# Reshaping a nanobody against a DUF7668 domain protein

The starting design was a 114-residue nanobody, set against a DUF7668 domain-containing protein from Micrococcales with its three CDR loops and part of its framework. Every structure and outcome here was computed, and no affinity was measured.

Target sequence: MNVIRPPEGEEEGPIPLAWRPTLTAIVDSLVRRDPVVAQHLQDVERVSDAVRDQCVEALAAYGDIEFVRLPKSSWDSSVCQKWGDYWRCYIDLWTAQEGRSDLVLEVTARVTPNGFRFAVGSAYVP

Starting nanobody: QVQLVESGGGLVQAGGSLRLSCAASGSISSDAVMGWYRQAPGKQRELVAAIDGDGSTDYADSVKGRFTLSRDNAKNTVYLQMNSLKPEDTAVYYCNVLDEGDYWGQGTQVTVSS

Predicted structure:
């Protein structure tokens, strides 16, 4: 299959349907503060303690605000960009009190011979 | 636990049509995404089409306009209508359900002859 590798910062697009359940489960795991992020997801690379702690601390530091399981409305604004041979997903996180927050979770997606694999990056305000 | 039963594969001449079905047994959430992947010999498995619980669909560029994915939520069944088939559509087609787990059918062979 011919693959065109665009330069950094190429056009954003919506999150593919096939990735949404996994991304939702990752966010839910962080919201619950699971000791091992997304432990039951075969398509998610093991999340190091350092990455997990950064993400959980970013949620906690956002304010006196309760983050929630990712609603379907997040997909109206969340985007991904192709970067060489992987995609960067920018997932808008949501709260009970304010709805959509300024905080995003960055997750990379890669094509594998049998589907897709995801790696959790960090949570931050862009 | 989810089990998937695929049907509808076979041999067809180029330009013809086939309809694949995949019935999911067991409990799946409203967030689950169902769809079809395919794998030709010596190639990577590729996503063909996906559908969510609301009926929104994604298609691979190579099948857009020729294949239509639909879902019967009451039966937890998806249907892939494949029209204007080409020899390059020859592959094993796998049903997939992504929920809390990742579930795959055993595959159904589609062979398109010239």
């Amino acid at each position: 299959m011919n693959v065109i590798r665009p330069p950094e910062g190429e056009e954003e697009g919506p999150i593919p349907l096939a990735w949404r359940p996994t991304l939702t489960a990752i966010v839910d795991s962080l919201v619950r503060r699971d000791p091992v992020v997304a432990q039951h997801l075969q398509d998610v690379e093991r999340v190091s303690d350092a990455v997990r702690d950064q993400c959980v601390e970013a949620l906690a530091a956002y304010g006196d605000i309760e983050f929630v399981r990712l609603p379907k409305s997040s997909w109206d604004s969340s985007v991904c960009q192709k970067w060489g041979d992987y995609w960067r997903c920018y997932i808008d996180l949501w709260t009970a009190q304010e709805g959509r927050s300024d905080l995003v979770l960055e997750v990379t997606a890669r094509v594998t011979p049998n589907g897709f694999r995801f790696a959790v990056g960090s949570a931050y305000v862009p | 636990q989810v089990q998937l039963v695929e049907s509808g594969g076979g041999l067809v001449q180029a330009g013809g049509s086939l309809r694949l079905s995949c019935a999911a047994s067991g409990s799946i959430s409203s967030d689950a995404v169902m769809g079809w992947y395919r794998q030709a010999p010596g190639k990577q498995r590729e996503l063909v089409a996906a559908i969510d619980g609301d009926g929104s669909t994604d298609y691979a560029d190579s099948v857009k306009g020729r294949f239509t994915l639909s879902r019967d939520n009451a039966k937890n069944t998806v249907y892939l209508q494949m029209n204007s088939l080409k020899p390059e559509d020859t592959a094993v087609y796998y049903c997939n359900v992504l929920d809390e787990g990742d579930y795959w059918g055993q595959g159904t062979q589609v062979t398109v002859s010239s």

Numbering runs sequentially along each chain, without an antibody scheme. Binder V33, D52, D58 and L98 gathered around target L17 and P21, on a helix, with D58 also hydrogen-bonding to the L17 backbone. Binder D31 and D54 formed salt bridges with target R69 and K72, respectively. In the framework, Y37 and L47 rested on target F116, Q44 lay against target P113, and R45 made a backbone hydrogen bond with that proline.

## Round 1: V33→I, L98→G, E100→Y

Binder V33, in CDR1, sat on target L17 and P21. In CDR3, L98 leaned on target P21 and E100 grazed target H40 and L41. The variant was predicted to be a stronger binder than the starting design and became the current lead.

I33 kept the valine's partners, G98 nearly let go of the proline, and Y100 lay against target A25 and R69, hydrogen-bonding to the arginine. The longer isoleucine may have used room freed by the glycine, though no replacement was tested alone.

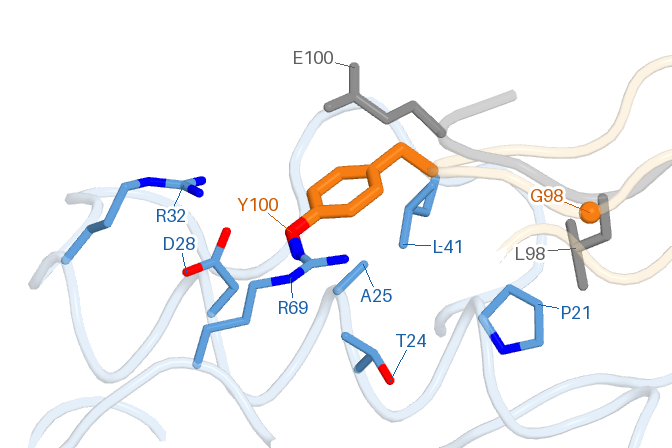
E100→Y and L98→G near target P21, A25 and R69, with old side chains gray, new ones orange and target residues blue. Here and below, any dashes link polar atoms that lie close in one sampled model; the discussion ignores those that don't recur across predictions.

## Round 2: D52→N, D58→Y, Y100→F

Binder D52 and D58, in CDR2, touched target L17, and Y100 met target A25 and R69. Under these replacements, predicted affinity fell sharply.

No reliable pose emerged. Losing the tyrosine hydroxyl and the carboxylate that bonded to the target backbone could both have mattered.

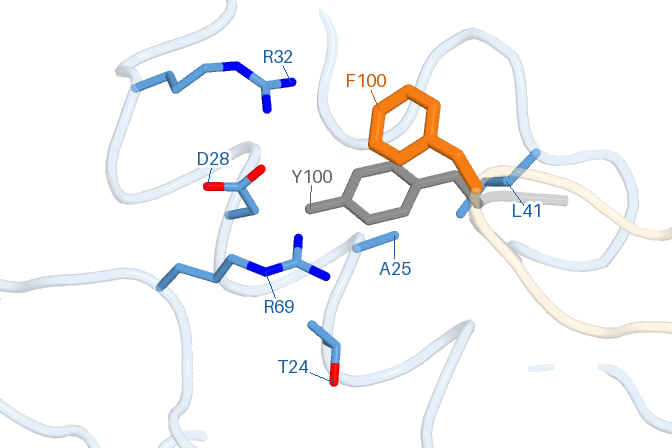
Y100→F near target A25 and R69, overlaid on the earlier pose.

## Round 3: I33→L, Y59→R, D102→N

Binder I33 covered target L17 and P21, Y59 had no steady partner, and D102 sat near the like charge of target D43. With these replacements, the modelled binder held the target much less firmly.

L33 kept the same partners, R59 brushed target I4, N102 hydrogen-bonded to target T22, and Y100 reached target D28. However, binder Q44 and L47 left target P113 and F116, and D58 lost its backbone bond. Those scattered losses suggested a less well seated nanobody.

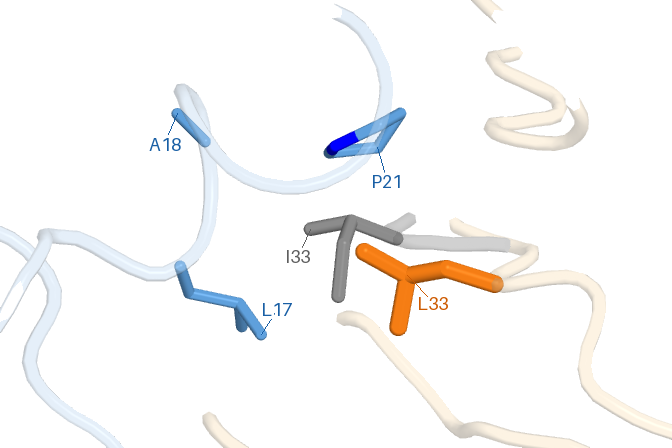
I33→L beside target L17, A18 and P21.

## Round 4: I51→V, D102→S

Binder I51, in CDR2, only skimmed target L17, while D102 faced target D43. The predicted outcome for engagement was a loss.

V51 still skimmed the leucine, S102 found no lasting partner, and binder L47 came off target F116. Any relief of charge repulsion apparently fell short of the cost elsewhere.

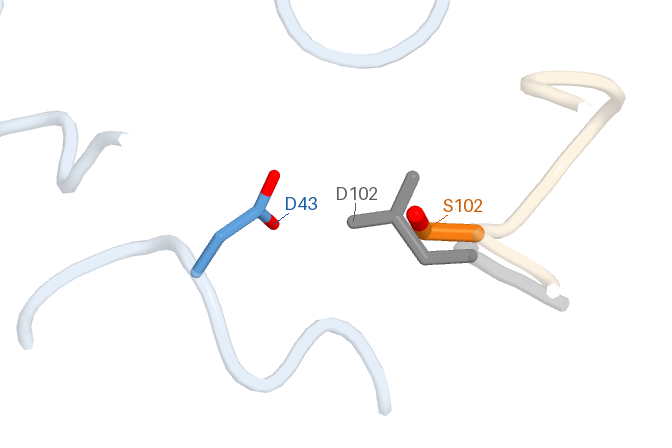
D102→S near target D43.

## Round 5: D31→S, D99→T, Y100→G

Binder D31 and Y100 both engaged target R69, and D99 lightly touched target P21. Set against the current lead, this variant was a far weaker binder in the prediction.

Its placement was uncertain. Serine cannot form a salt bridge and glycine has no side chain, so the arginine probably lost both partners at once.

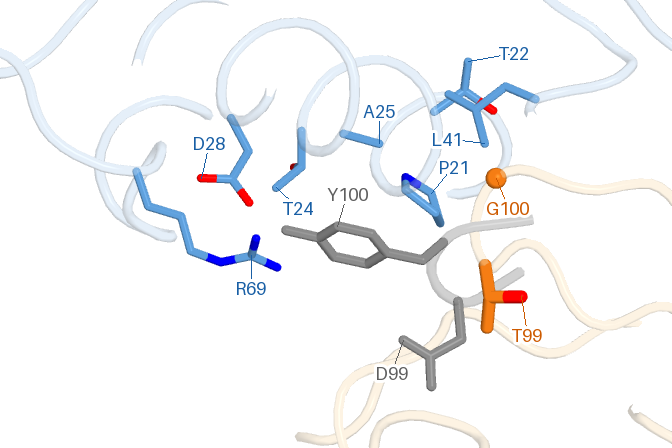
Y100→G and D99→T near target P21, A25 and R69.

## Round 6: Y100→D, D102→N

Binder Y100 lay on target A25 and R69, and D102 remained close to target D43. Under this pair, computed affinity went up, and the variant became the current lead, retaining I33 and G98.

D100 only grazed target A25 and L41, so the tyrosine's contacts proved dispensable here. N102 hydrogen-bonded to target D43, plausibly turning repulsion into attraction, since an amide can donate to a carboxylate. Yet asparagine had taken a different partner in round 3, so its benefit may depend on its neighbors.

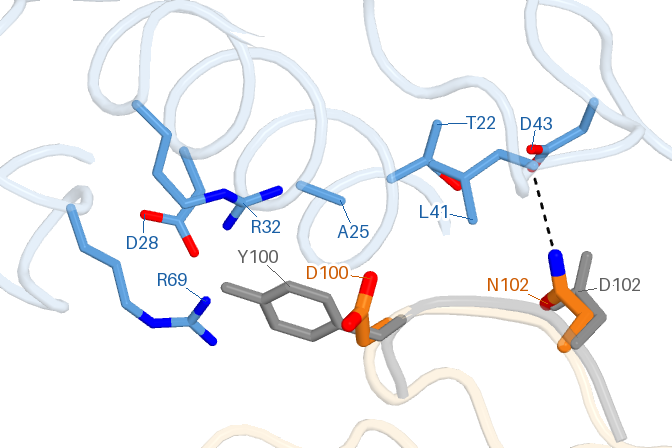
Y100→D and D102→N near target A25, L41, D43 and R69.

## Round 7: I33→V, G98→L, D100→Y

Binder I33 rested on target L17 and P21, G98 hardly reached that proline, and D100 brushed target A25 and L41. With these replacements, the binder was predicted to hold the target far less firmly.

V33 kept its partners and L98 pressed on target P21, but Y100 made only glancing contacts and N102 lost its bond to target D43. The added bulk may have displaced CDR3.

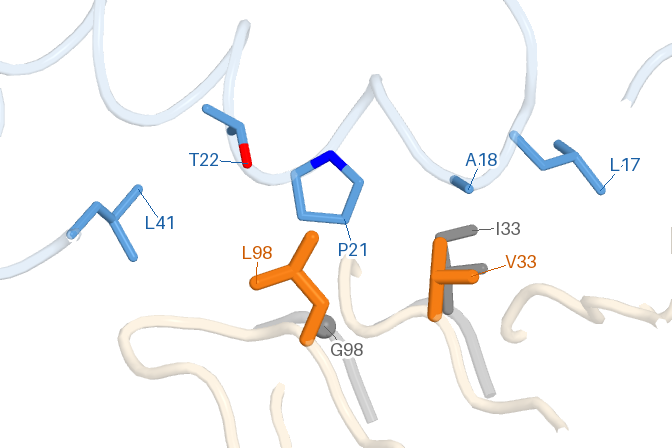
I33→V and G98→L beside target L17, A18 and P21.

## Round 8: D54→G, D58→Q

Binder D54, in CDR2, paired with target K72, and D58 bonded to the backbone of target L17. The computed outcome for engagement was a large loss.

The complex could not be placed with confidence. Glycine removed a salt-bridging charge, and glutamine probably made a poor substitute for a short, charged hydrogen-bond acceptor.

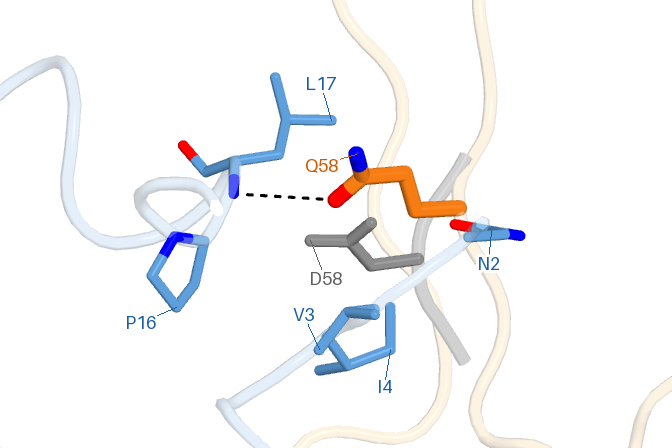
D58→Q near target I4, P16 and L17.

## Round 9: D31→W, D54→Q, G101→W

Binder D31 and D54 held target R69 and K72, while G101, in CDR3, just reached target L41. The variant was predicted to be a much weaker binder than the current lead.

No dependable pose was found. Neutralizing both acids and introducing two large indoles offered several possible causes.

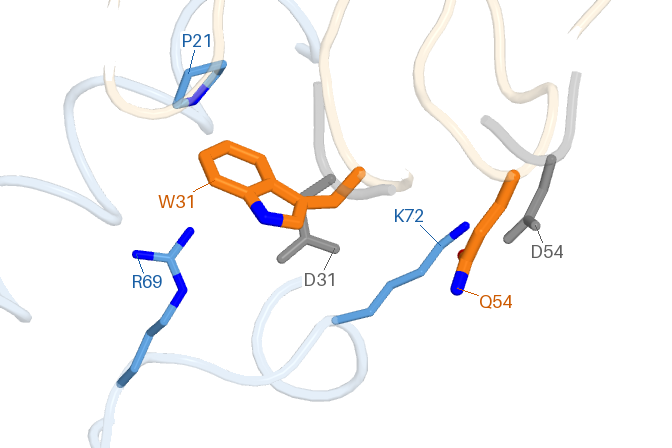
D31→W and D54→Q near target R69 and K72, overlaid on the earlier pose.

## Round 10: D52→T, D58→N

In the current lead, binder D52 touched target L17 and also formed a salt bridge with target K72; D58 gripped the L17 backbone. Under these replacements, predicted affinity went down.

The nanobody shifted. T52 grazed target N2 and L17, while N58 lay against both without the backbone bond. Binder I33, L47 and D54 lost target L17, F116 and K72, respectively. New contacts, from binder D31 to target K72 and binder Q39 to target P113 and N114, apparently did not compensate. The aspartates may help fix the binder's orientation.

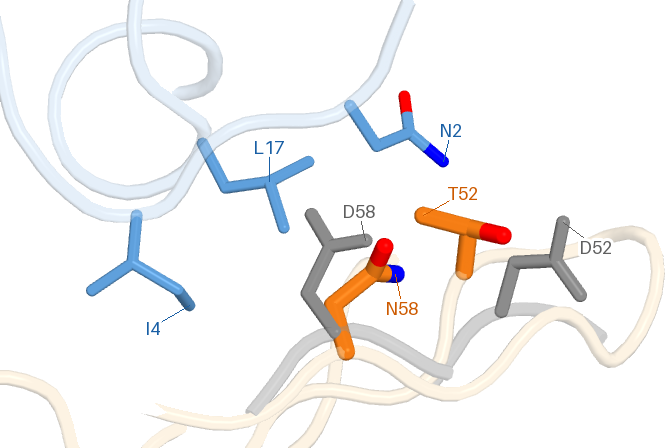
D58→N and D52→T near target N2, I4 and L17, with the old binder laid onto the new pose.

## Round 11: I51→L, D52→E

Binder I51 skimmed target L17, and D52 spanned target L17 and K72. With this pair, the modelled hold on the target was much looser.

The pose was unreliable. Glutamate preserved the charge, so either its extra reach or the reshaped neighbor may have disturbed CDR2.

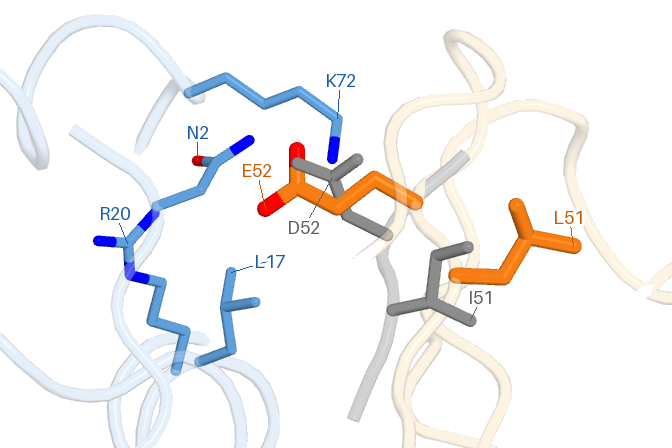
D52→E and I51→L near target L17, R20 and K72.

## Round 12: I33→V, D52→T, D100→Y

Binder I33 and D52 shared target L17, also meeting target P21 and K72, respectively; D100 grazed target A25 and L41. The predicted outcome for engagement was a heavy loss.

No convincing pose remained. Each replacement had appeared in an earlier variant predicted to be weaker, but none could be singled out.

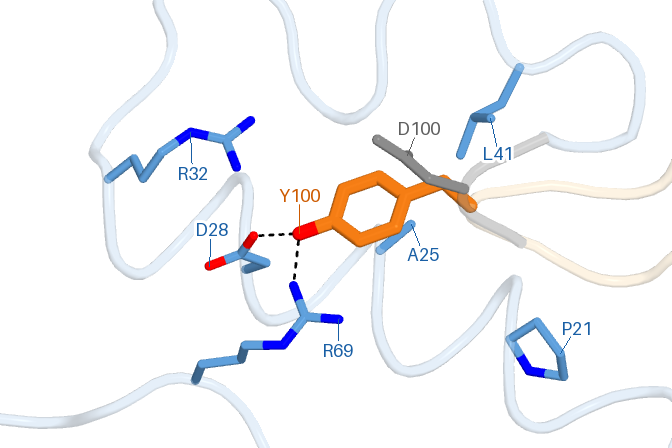
D100→Y near target A25, L41 and R69.

## Round 13: A50→G, S56→H

Binder A50 and S56, in CDR2, both brushed target L17, and A50 also reached target A18. Against the current lead, this variant was computed to be a far weaker binder.

G50 and H56 still brushed the leucine. Binder D52 stopped packing on it, while D31 gained a salt bridge with target K72. These modest changes did not explain so large a drop.

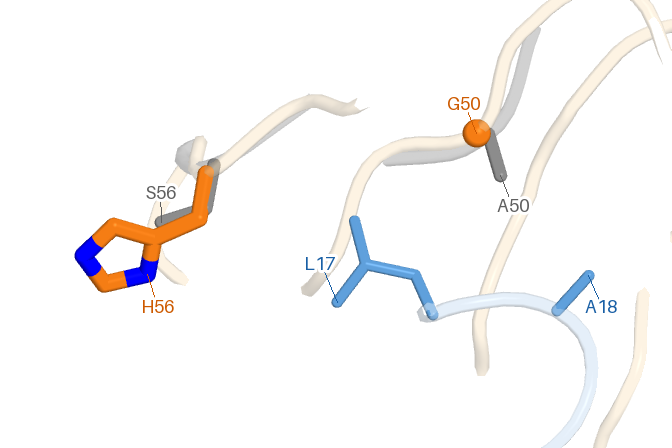
A50→G and S56→H beside target L17 and A18.

## Round 14: I33→V, D58→T, G98→S

Binder I33 and D58 held target L17, while I33 and, faintly, G98 met target P21. Under these replacements, expected affinity dropped steeply.

The model gave no trustworthy pose. Less nonpolar cover on the helix and loss of the carboxylate at binder position 58 were plausible contributors.

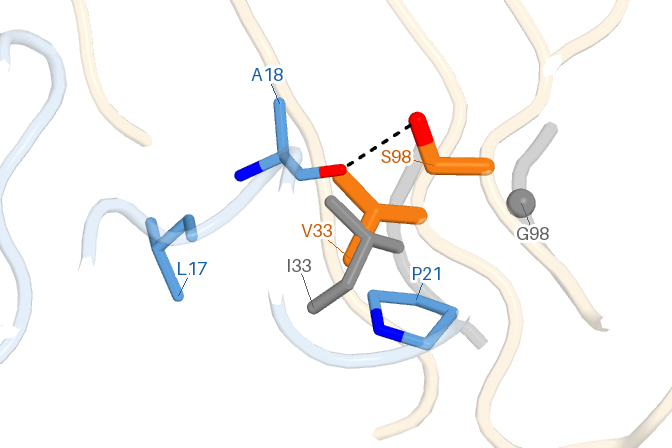
I33→V and G98→S beside target L17, A18 and P21.

## Round 15: I51→P, D99→E

Binder I51 and D99 made only slight contact, with target L17 and P21, respectively. With these replacements, the binder was predicted to hold the target far less firmly.

Its position was unresolved, and the old contacts offered little explanation. Proline, lacking a backbone NH, may have disrupted the strand entering CDR2.

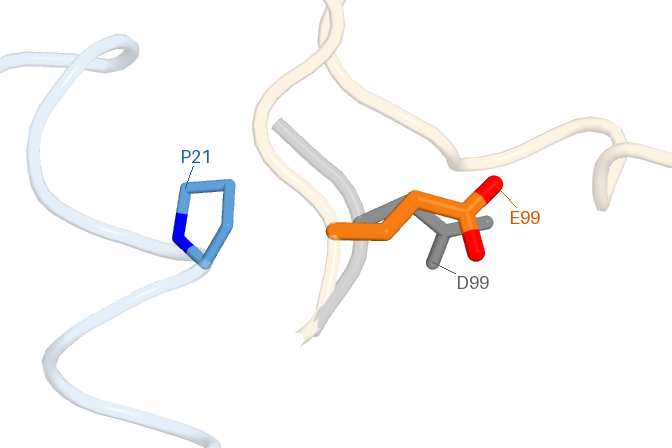
D99→E near target P21, overlaid on the earlier pose.

## Round 16: D54→P, D58→W

Binder D54 paired with target K72, and D58 with the backbone of target L17. The modelled outcome for engagement was a severe loss.

No firm pose emerged. As in round 8, both carboxylates were gone, and a stiffened loop and bulky ring may have added to the cost.

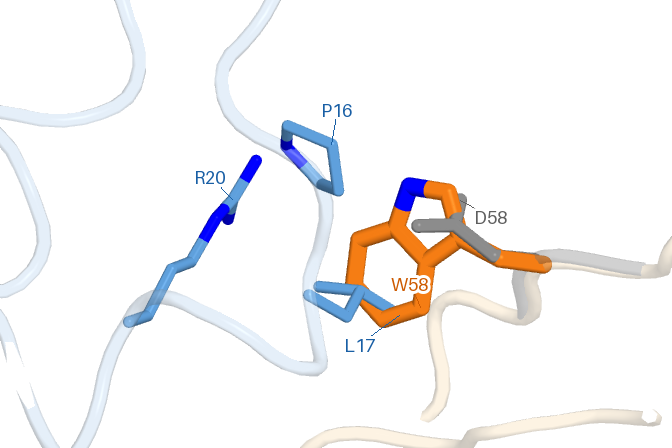
D58→W near target P16, L17 and R20, overlaid on the earlier pose.

## Round 17: A50→Y, D100→E

Binder A50 lay just within reach of target L17 and A18, and D100 of target A25 and L41. This variant was predicted to bind much more weakly than the current lead.

It could not be positioned reliably. Since the starting design had accommodated E100, crowding of the helix by tyrosine seemed the likelier cause, though this remained an inference.

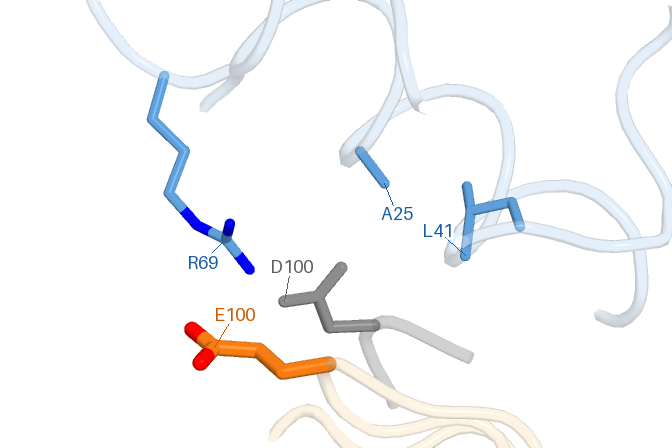
D100→E near target A25, L41 and R69, overlaid on the earlier pose.

## Round 18: A50→V, D58→G, G98→A

Binder A50 grazed target L17 and A18, D58 bonded to the L17 backbone, and G98 grazed target P21. Under these replacements, predicted affinity fell a long way.

V50 and A98 now pressed on target L17 and P21, respectively, but G58 merely brushed target I4. Binder L47 left target F116, and D52 left target L17. The extra nonpolar contact apparently could not make up for these losses.

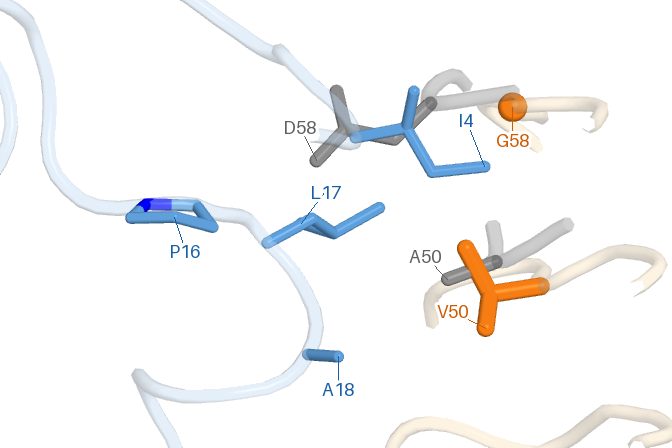
D58→G and A50→V near target I4, P16, L17 and A18.

## The resulting design and what the target wants

The best design overall came from round 6 and carried V33→I, L98→G, E100→D and D102→N. It had a confidently modelled interface and was predicted to bind far better than the start.

Final nanobody: QVQLVESGGGLVQAGGSLRLSCAASGSISSDAIMGWYRQAPGKQRELVAAIDGDGSTDYADSVKGRFTLSRDNAKNTVYLQMNSLKPEDTAVYYCNVGDDGNYWGQGTQVTVSS

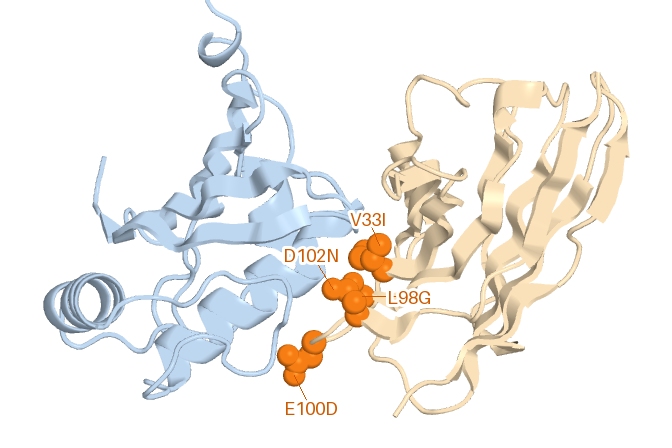
The whole final complex, with the target pale blue, the binder pale orange and side chains that differ from the start as orange spheres.

The predictions favored nonpolar cover over target L17 and P21, supplied by binder I33, with short acids around it: binder D31 for target R69, D52 and D54 for target K72, and D58 for the L17 backbone. Every variant that replaced one of those aspartates fared worse, although always alongside other replacements.

In CDR3, they favored glycine at 98, aspartate at 100 and a neutral hydrogen-bond donor, N102, opposite target D43. The framework mattered in the models too, with binder Q44 and R45 along target P113 and N114, and L47 on target A18 and F116. Several variants predicted to be weaker lost the F116 contact.

The predictions argued against stripping the CDR1 and CDR2 carboxylates, altering binder A50 or I51, or adding bulk at 98 simply to gain contact. Because the replacements came in groups, these preferences are firmer for the combination than for any single position.